# Antibody variants against CTP synthetase

The target is CTP synthetase: MKAIVVGPDRGIVDALESEGVEVISIEGVASGERLEDAGVADADLLVITDAAEATAIPVAREQNADLKTVAYTPDSMPEFVKGVLDLAVDPALLGPETVAEELVEPDS

The starting antibody Fv, numbered sequentially along its heavy (H:) and light (L:) chains: VH: QVQLVQSGAEVKKPGSSVKVSCKASGYTFEERYISWVRQAPGQGLEWMGRILAKFDIINYAQKFQGRVTITADKSTSTAYMELSSLRSEDTAVYYCARSNSLSIRGPFILYWGQGTTVTVSS VL: QSVLTQPPSASGTPGQRVTISCSGSSSNIGANGVNWYQQLPGTAPKLLIYDDNERPRGVPDRFSGSKSGTSASLAISGLQSEDEADYYCAAWDGSSYSTVFGGGIKLTVL

Backbone model:
Amino acid sequence: MKAIVVGPDRGIVDALESEGVEVISIEGVASGERLEDAGVADADLLVITDAAEATAIPVAREQNADLKTVAYTPDSMPEFVKGVLDLAVDPALLGPETVAEELVEPDS
Amino acid sequence: QVQLVQSGAEVKKPGSSVKVSCKASGYTFEERYISWVRQAPGQGLEWMGRILAKFDIINYAQKFQGRVTITADKSTSTAYMELSSLRSEDTAVYYCARSNSLSIRGPFILYWGQGTTVTVSS
Amino acid sequence: QSVLTQPPSASGTPGQRVTISCSGSSSNIGANGVNWYQQLPGTAPKLLIYDDNERPRGVPDRFSGSKSGTSASLAISGLQSEDEADYYCAAWDGSSYSTVFGGGIKLTVL
Repeated sequence: MKAIVVGPDRGIVDALESEGVEVISIEGVASGERLEDAGVADADLLVITDAAEATAIPVAREQNADLKTVAYTPDSMPEFVKGVLDLAVDPALLGPETVAEELVEPDS
Repeated sequence: QVQLVQSGAEVKKPGSSVKVSCKASGYTFEERYISWVRQAPGQGLEWMGRILAKFDIINYAQKFQGRVTITADKSTSTAYMELSSLRSEDTAVYYCARSNSLSIRGPFILYWGQGTTVTVSS
Repeated sequence: QSVLTQPPSASGTPGQRVTISCSGSSSNIGANGVNWYQQLPGTAPKLLIYDDNERPRGVPDRFSGSKSGTSASLAISGLQSEDEADYYCAAWDGSSYSTVFGGGIKLTVL
């Protein structure tokens, strides 16, 4: 399983790696080119931890229609991602270990 | 490994109450829903309710509203289901189950307890 | 009475394909994922399919799920004697704020 994480770590990188997930982090703007260079076409997960990078979600789904898209941020996600965002989690509600476990449990 | 271990079988008289326990291990207890599902002899599965212990969020199936009380003790990682005013038709196997907390398309149950048989007879 | 409708029984012979149906409404199957549970006699249910068509780890690919509108189907190909069990569909119902189940279907392998 491979994940791309965009934004601050919030503990989710370590939690995913503890579940055996290969994690590629993008710092800064996650353009379509940077998503492609990170291997989005072959990824299973995209995790956005910064709502300012919400545009990465529809861009990544254009490159990989099967990608599971996750927001792990305290901020509300903009309206334009609702059709392509599979999951939105407030870090204050669920810790990164619980989120990582739930993302992999049925397929683990 | 995730485990849900329930209390033992009970025999009860009509009009009494039963309290079934479900001890969880192998995960962060308060961050996942625990659901209760029962099955009468020869019959189907029937959802009773659920609890998310972290925020004390509780939902009851309408059929059981007013008779069922679902609680949790975070310090012991144990959920409880209490059913009052028991009738013979409450004779069933009662399951606790852990549902997913994150819902893309609604909850599903990956882990089930072993079940607790409650027999209500006079 | 169950909220989701399933036929009470089905049968097949080893190697056949069997399809098990489940019918609901816009507030449950129409809005949320359908899950399927297998229950062997004397045991707790086991998750077989989640989110309409996803298989958890350890479930053979001869089990498949599908959904159309407010109806769902579980297909079992290459039927085996160990597939003899009760099968339940389930979904979240947003109007009652609860999980609803089908009445279950007893599958017999002849």

All structures, and all verdicts on whether binding rises, falls or holds, are computed rather than measured.

## Variant 1

Q: What does H:R32G/H:L102F do to the starting design, the first baseline?

A: It is predicted to weaken binding sharply. H:R32, in CDR-H1, forms salt bridges with target E101, E102 and E105, while H:L102, in CDR-H3, nestles against target V89, L94, V99 and E102. Glycine cannot form salt bridges and phenylalanine may be too bulky, but the variant has no reliable pose to confirm either cause.

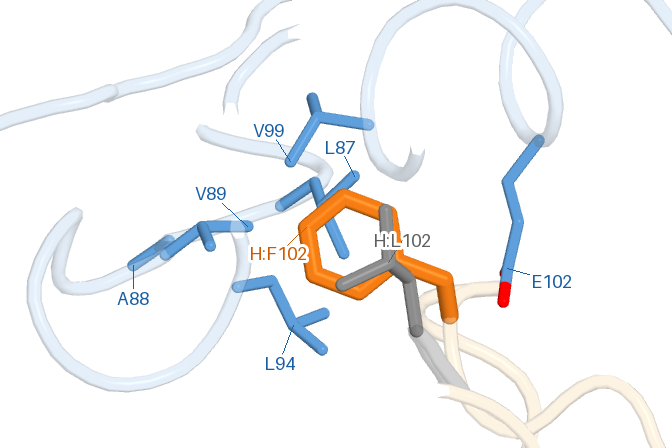
H:L102F overlaid on the baseline pose, with the old side chain gray, the new one orange and target residues, including V89, L94 and V99, blue. Dashes in these pictures mark polar contacts in a single prediction; only those that persist from model to model count as bonds in the text.

## Variant 2

Q: How does H:L102F/H:L110I fare?

A: Predicted affinity is lower. H:L110, also in CDR-H3, originally rests against target E105. Both swaps keep hydrophobic character, which suggests a problem of shape, though the new contacts are uncertain.

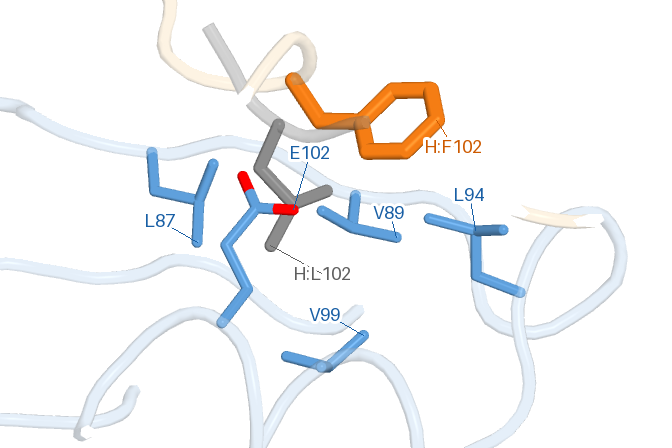
H:L102F among target L87, V89, L94 and V99.

## Variant 3

Q: What about H:L102F/H:Y111R?

A: Computed binding goes down. H:Y111 only grazes target E105, and neither replacement can be placed confidently. Suspicion falls on the recurring phenylalanine, although it is not tested alone.

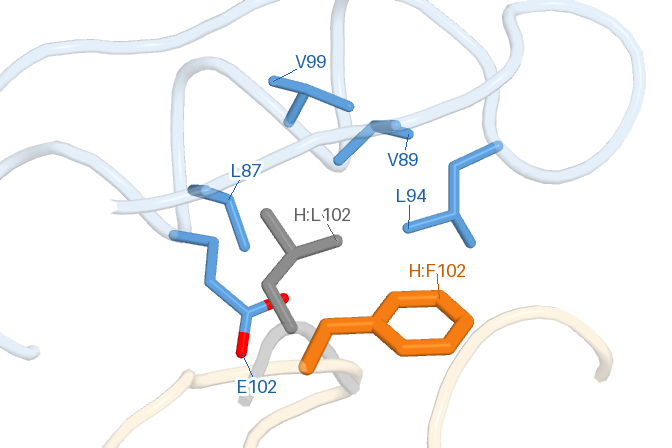
H:L102F beside target V89, V99 and E102.

## Variant 4

Q: What follows from H:R32Y/L:N53D?

A: The pair is computed to be unfavorable. L:N53, in CDR-L2, has no lasting target contact, so losing the arginine's attraction to the target's glutamates is the likelier cause. The variant's pose is unresolved.

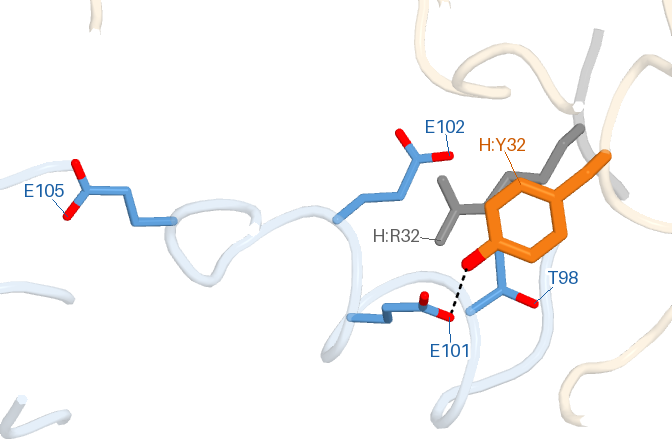
H:R32Y near target E101, E102 and E105.

## Variant 5

Q: How does H:E31D/H:I104P compare?

A: It is predicted to diminish binding. H:E31, in CDR-H1, hydrogen-bonds to target T98 and the G95 backbone, and H:I104, in CDR-H3, lies against target D86 and L87. Aspartate may be too short, or proline may alter the loop; no dependable model distinguishes them.

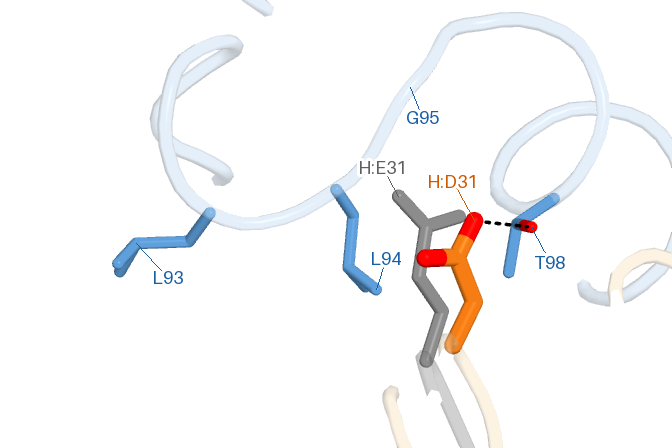
H:E31D beside target L94, G95 and T98.

## Variant 6

Q: What happens with H:S101K/H:L102R in CDR-H3?

A: Predicted affinity is far lower. H:S101 hydrogen-bonds to target E102 through both side chain and backbone. The new arrangement is uncertain, but lysine may disturb those bonds, and arginine would bring charge into the leucine's hydrophobic patch.

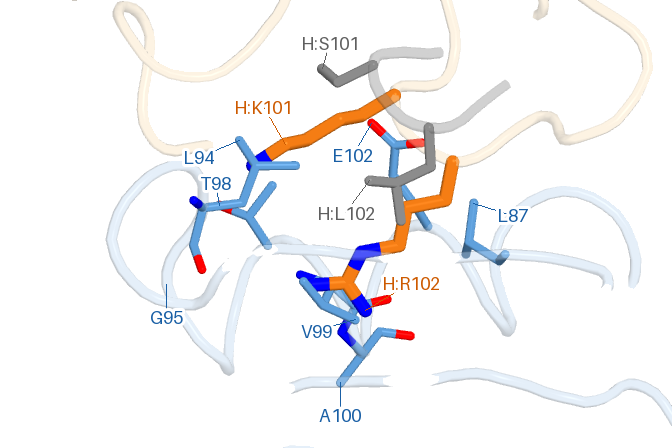
H:S101K/H:L102R overlaid on the baseline pose near target L94, V99 and E102.

## Variant 7

Q: What is the effect of H:R98S/L:Y50M?

A: Computed binding goes down steeply, leaving no trustworthy pose. H:R98, in CDR-H3, forms a salt bridge with target E105, while framework residue L:Y50 leans on target P106 and hydrogen-bonds to D107. Serine lacks the charge and methionine the hydroxyl, so either loss could matter.

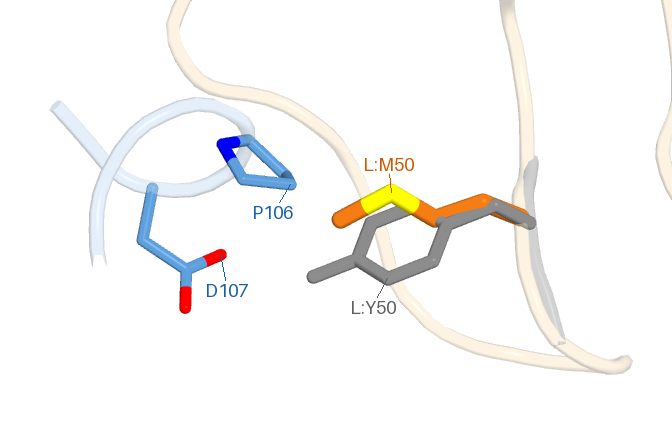
L:Y50M overlaid on the baseline pose beside target P106 and D107.

## Variant 8

Q: Where does H:E31L/H:S103I rank?

A: It is computed to be highly unfavorable. Leucine cannot make the side-chain hydrogen bonds of H:E31, a plausible cause. H:S103 merely brushes target L87, but with the pose unsettled, crowding by isoleucine remains possible.

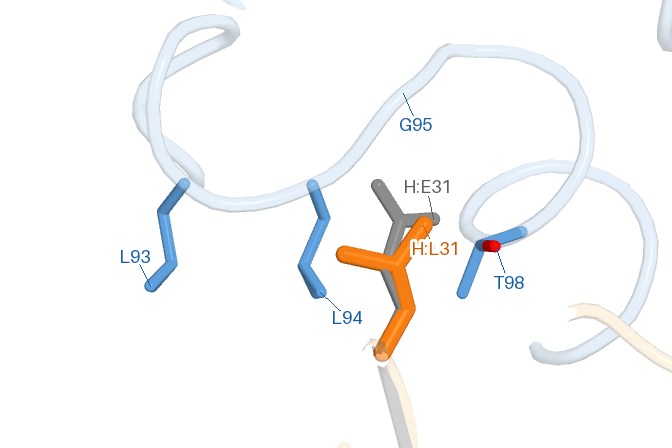
H:E31L overlaid on the baseline pose near target G95 and T98.

## Variant 9

Q: What does H:T28I/H:I104P do?

A: It is predicted to boost binding and becomes the baseline. In CDR-H1, H:I28 skims target E97 and T98, where threonine skimmed only T98. H:P104 touches target D86 and L87 more lightly than isoleucine did. These contacts do not explain the gain, but proline's presence here points to H:E31D as the liability in variant 5.

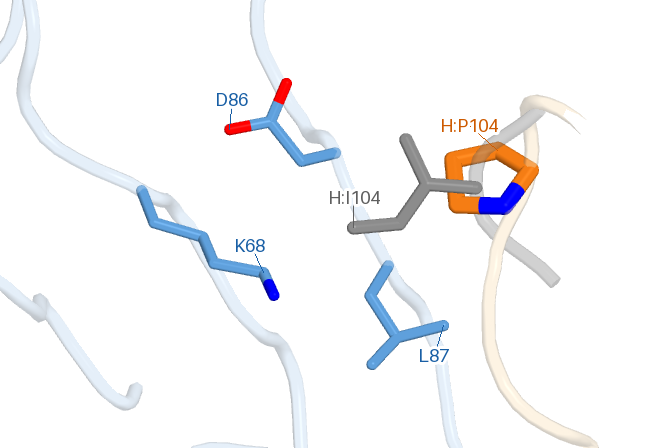
H:I104P near target K68, D86 and L87.

## Variant 10

Q: How does this baseline respond to H:I28L/H:L110D?

A: Predicted affinity is much lower, and the complex cannot be modelled confidently. H:I28 makes only glancing contact, whereas H:L110 lies against target E105, so repulsion between aspartate and that glutamate is a reasonable inference.

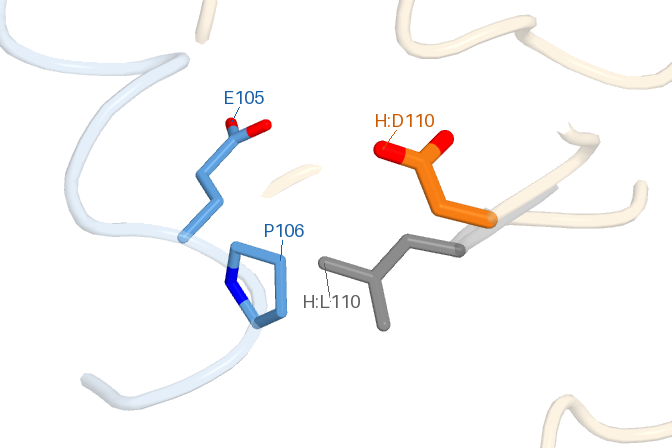
H:L110D overlaid on the baseline pose beside target E105 and P106.

## Variant 11

Q: What comes of the single CDR-H3 swap H:N100K?

A: It is predicted to strengthen binding greatly and is carried forward. Asparagine hardly reaches target E102; lysine packs against it and hydrogen-bonds to the backbones of target E102 and E105. A long, positive side chain probably suits the exposed carbonyls at this acidic helix's end.

Elsewhere, H:R98 gains a salt bridge with target E101, and H:L110 and L:L47 settle against target P106. H:F108 loses its packing there, and L:R57 loses its backbone bond to target P106 and its packing against S108.

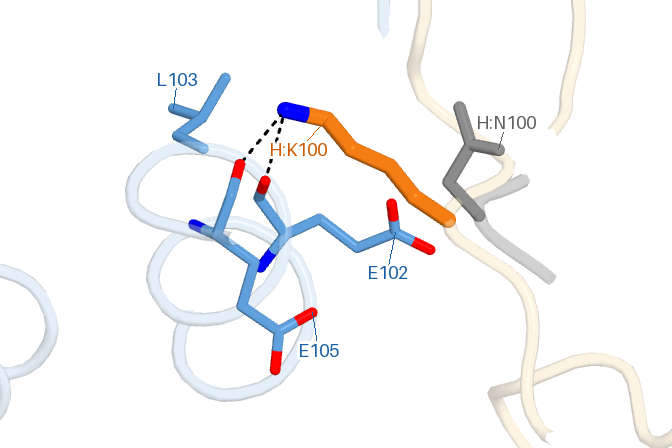
H:N100K beside target E102, L103 and E105.

## Variant 12

Q: What does H:R98H change?

A: Computed binding goes down markedly. The baseline arginine pairs with target E101 and E105. Histidine is shorter and mostly neutral, so it probably sustains neither bridge, though its placement is unknown.

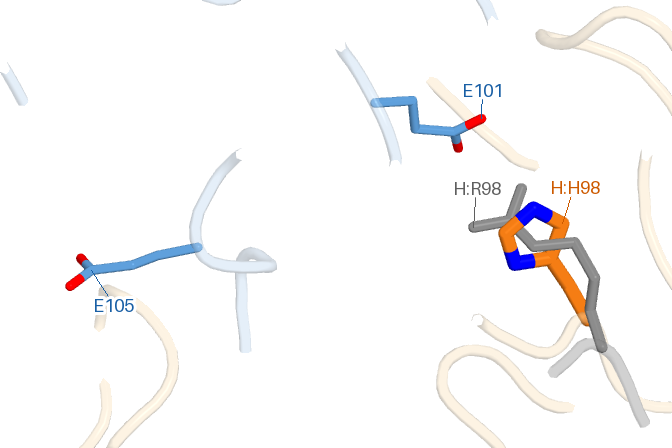
H:R98H near target E101 and E105.

## Variant 13

Q: How does H:R32Y behave alone?

A: It is predicted to weaken binding. Tyrosine keeps the packing against target T98 and E102, but a hydrogen bond to target E101 replaces the salt bridges. H:Y111 gains packing and a hydrogen bond with target E105, apparently too little to offset the lost charge.

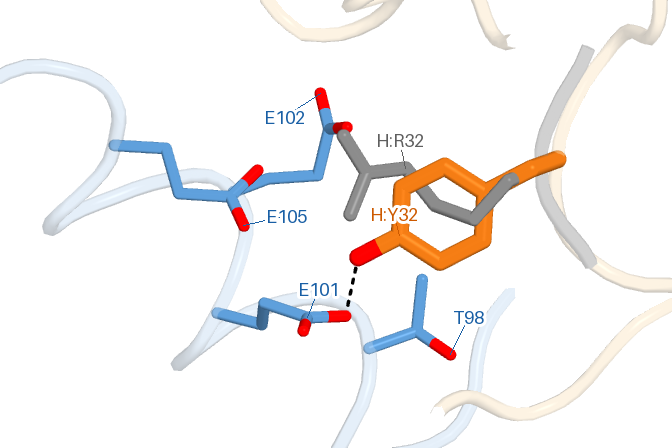
H:R32Y beside target T98, E101, E102 and E105.

## Variant 14

Q: What results from H:P104A/L:P56S?

A: The pair is predicted to diminish binding severely. In the current baseline, H:P104 sits against target D86 and L87, and L:P56, in CDR-L2, against target P106. Both replacements keep only faint contact. Lost packing or looser loops could be responsible, at either site.

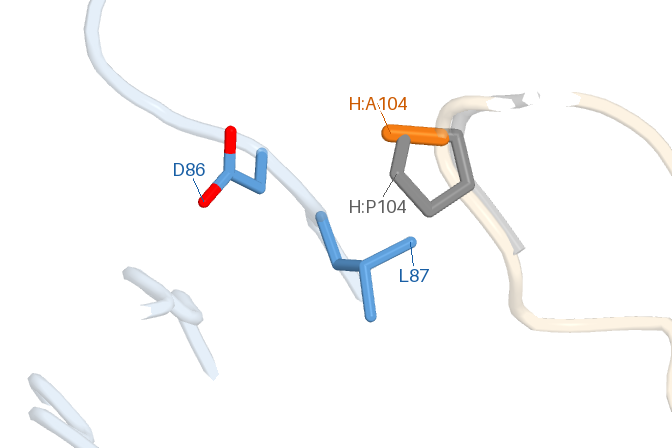
H:P104A near target D86 and L87.

## Variant 15

Q: How does H:S99V/H:L110Y fare in CDR-H3?

A: Predicted affinity is higher, and both swaps are kept. H:V99, like serine, only grazes target E102, and H:Y110 covers target E105 and P106 as leucine did. H:K100 shifts its packing from target E102 to E105. The ring may fit better or valine may steady the loop, but neither is isolated.

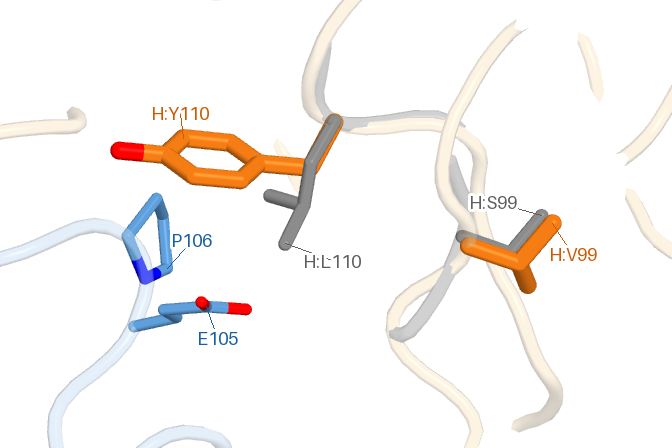
H:S99V/H:L110Y with target E105 and P106.

## What the target wants

The best design is variant 15, carrying H:T28I/H:S99V/H:N100K/H:I104P/H:L110Y, with predicted affinity far above the start: VH: QVQLVQSGAEVKKPGSSVKVSCKASGYIFEERYISWVRQAPGQGLEWMGRILAKFDIINYAQKFQGRVTITADKSTSTAYMELSSLRSEDTAVYYCARVKSLSPRGPFIYYWGQGTTVTVSS VL: QSVLTQPPSASGTPGQRVTISCSGSSSNIGANGVNWYQQLPGTAPKLLIYDDNERPRGVPDRFSGSKSGTSASLAISGLQSEDEADYYCAAWDGSSYSTVFGGGIKLTVL

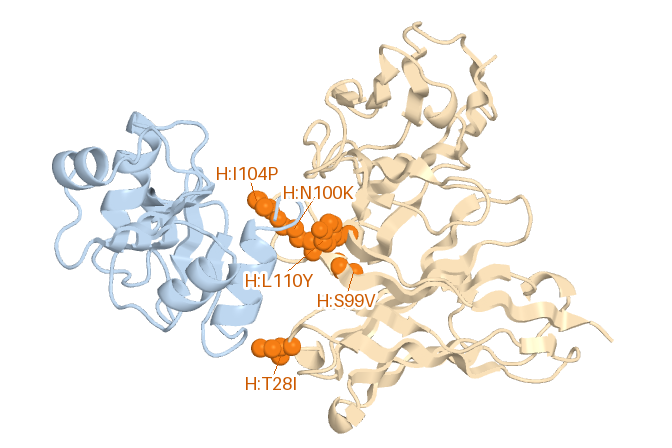
The final complex, with the target pale blue, the binder pale orange and side chains that differ from the start as orange spheres.

The predictions favor long, positive side chains facing target E101, E102 and E105: H:R32 and H:R98 for salt bridges, and H:K100 for backbone hydrogen bonds, despite its proximity to target K68. H:E31 and H:S101 add hydrogen bonds along the same helix.

They also favor nonpolar packing on either side. H:L102 meets target V89, L94 and V99, H:F55 meets target L93, and H:P104 meets target D86 and L87. H:F108, H:Y110, L:L47, L:Y50 and L:P56 surround target P106.

The clearest thing to avoid is removing the charge of H:R32 or H:R98. Paired swaps also argue, less directly, against bulk or charge in place of H:L102, an acid at H:110, a shorter or nonpolar replacement for H:E31, and trimming the contacting prolines.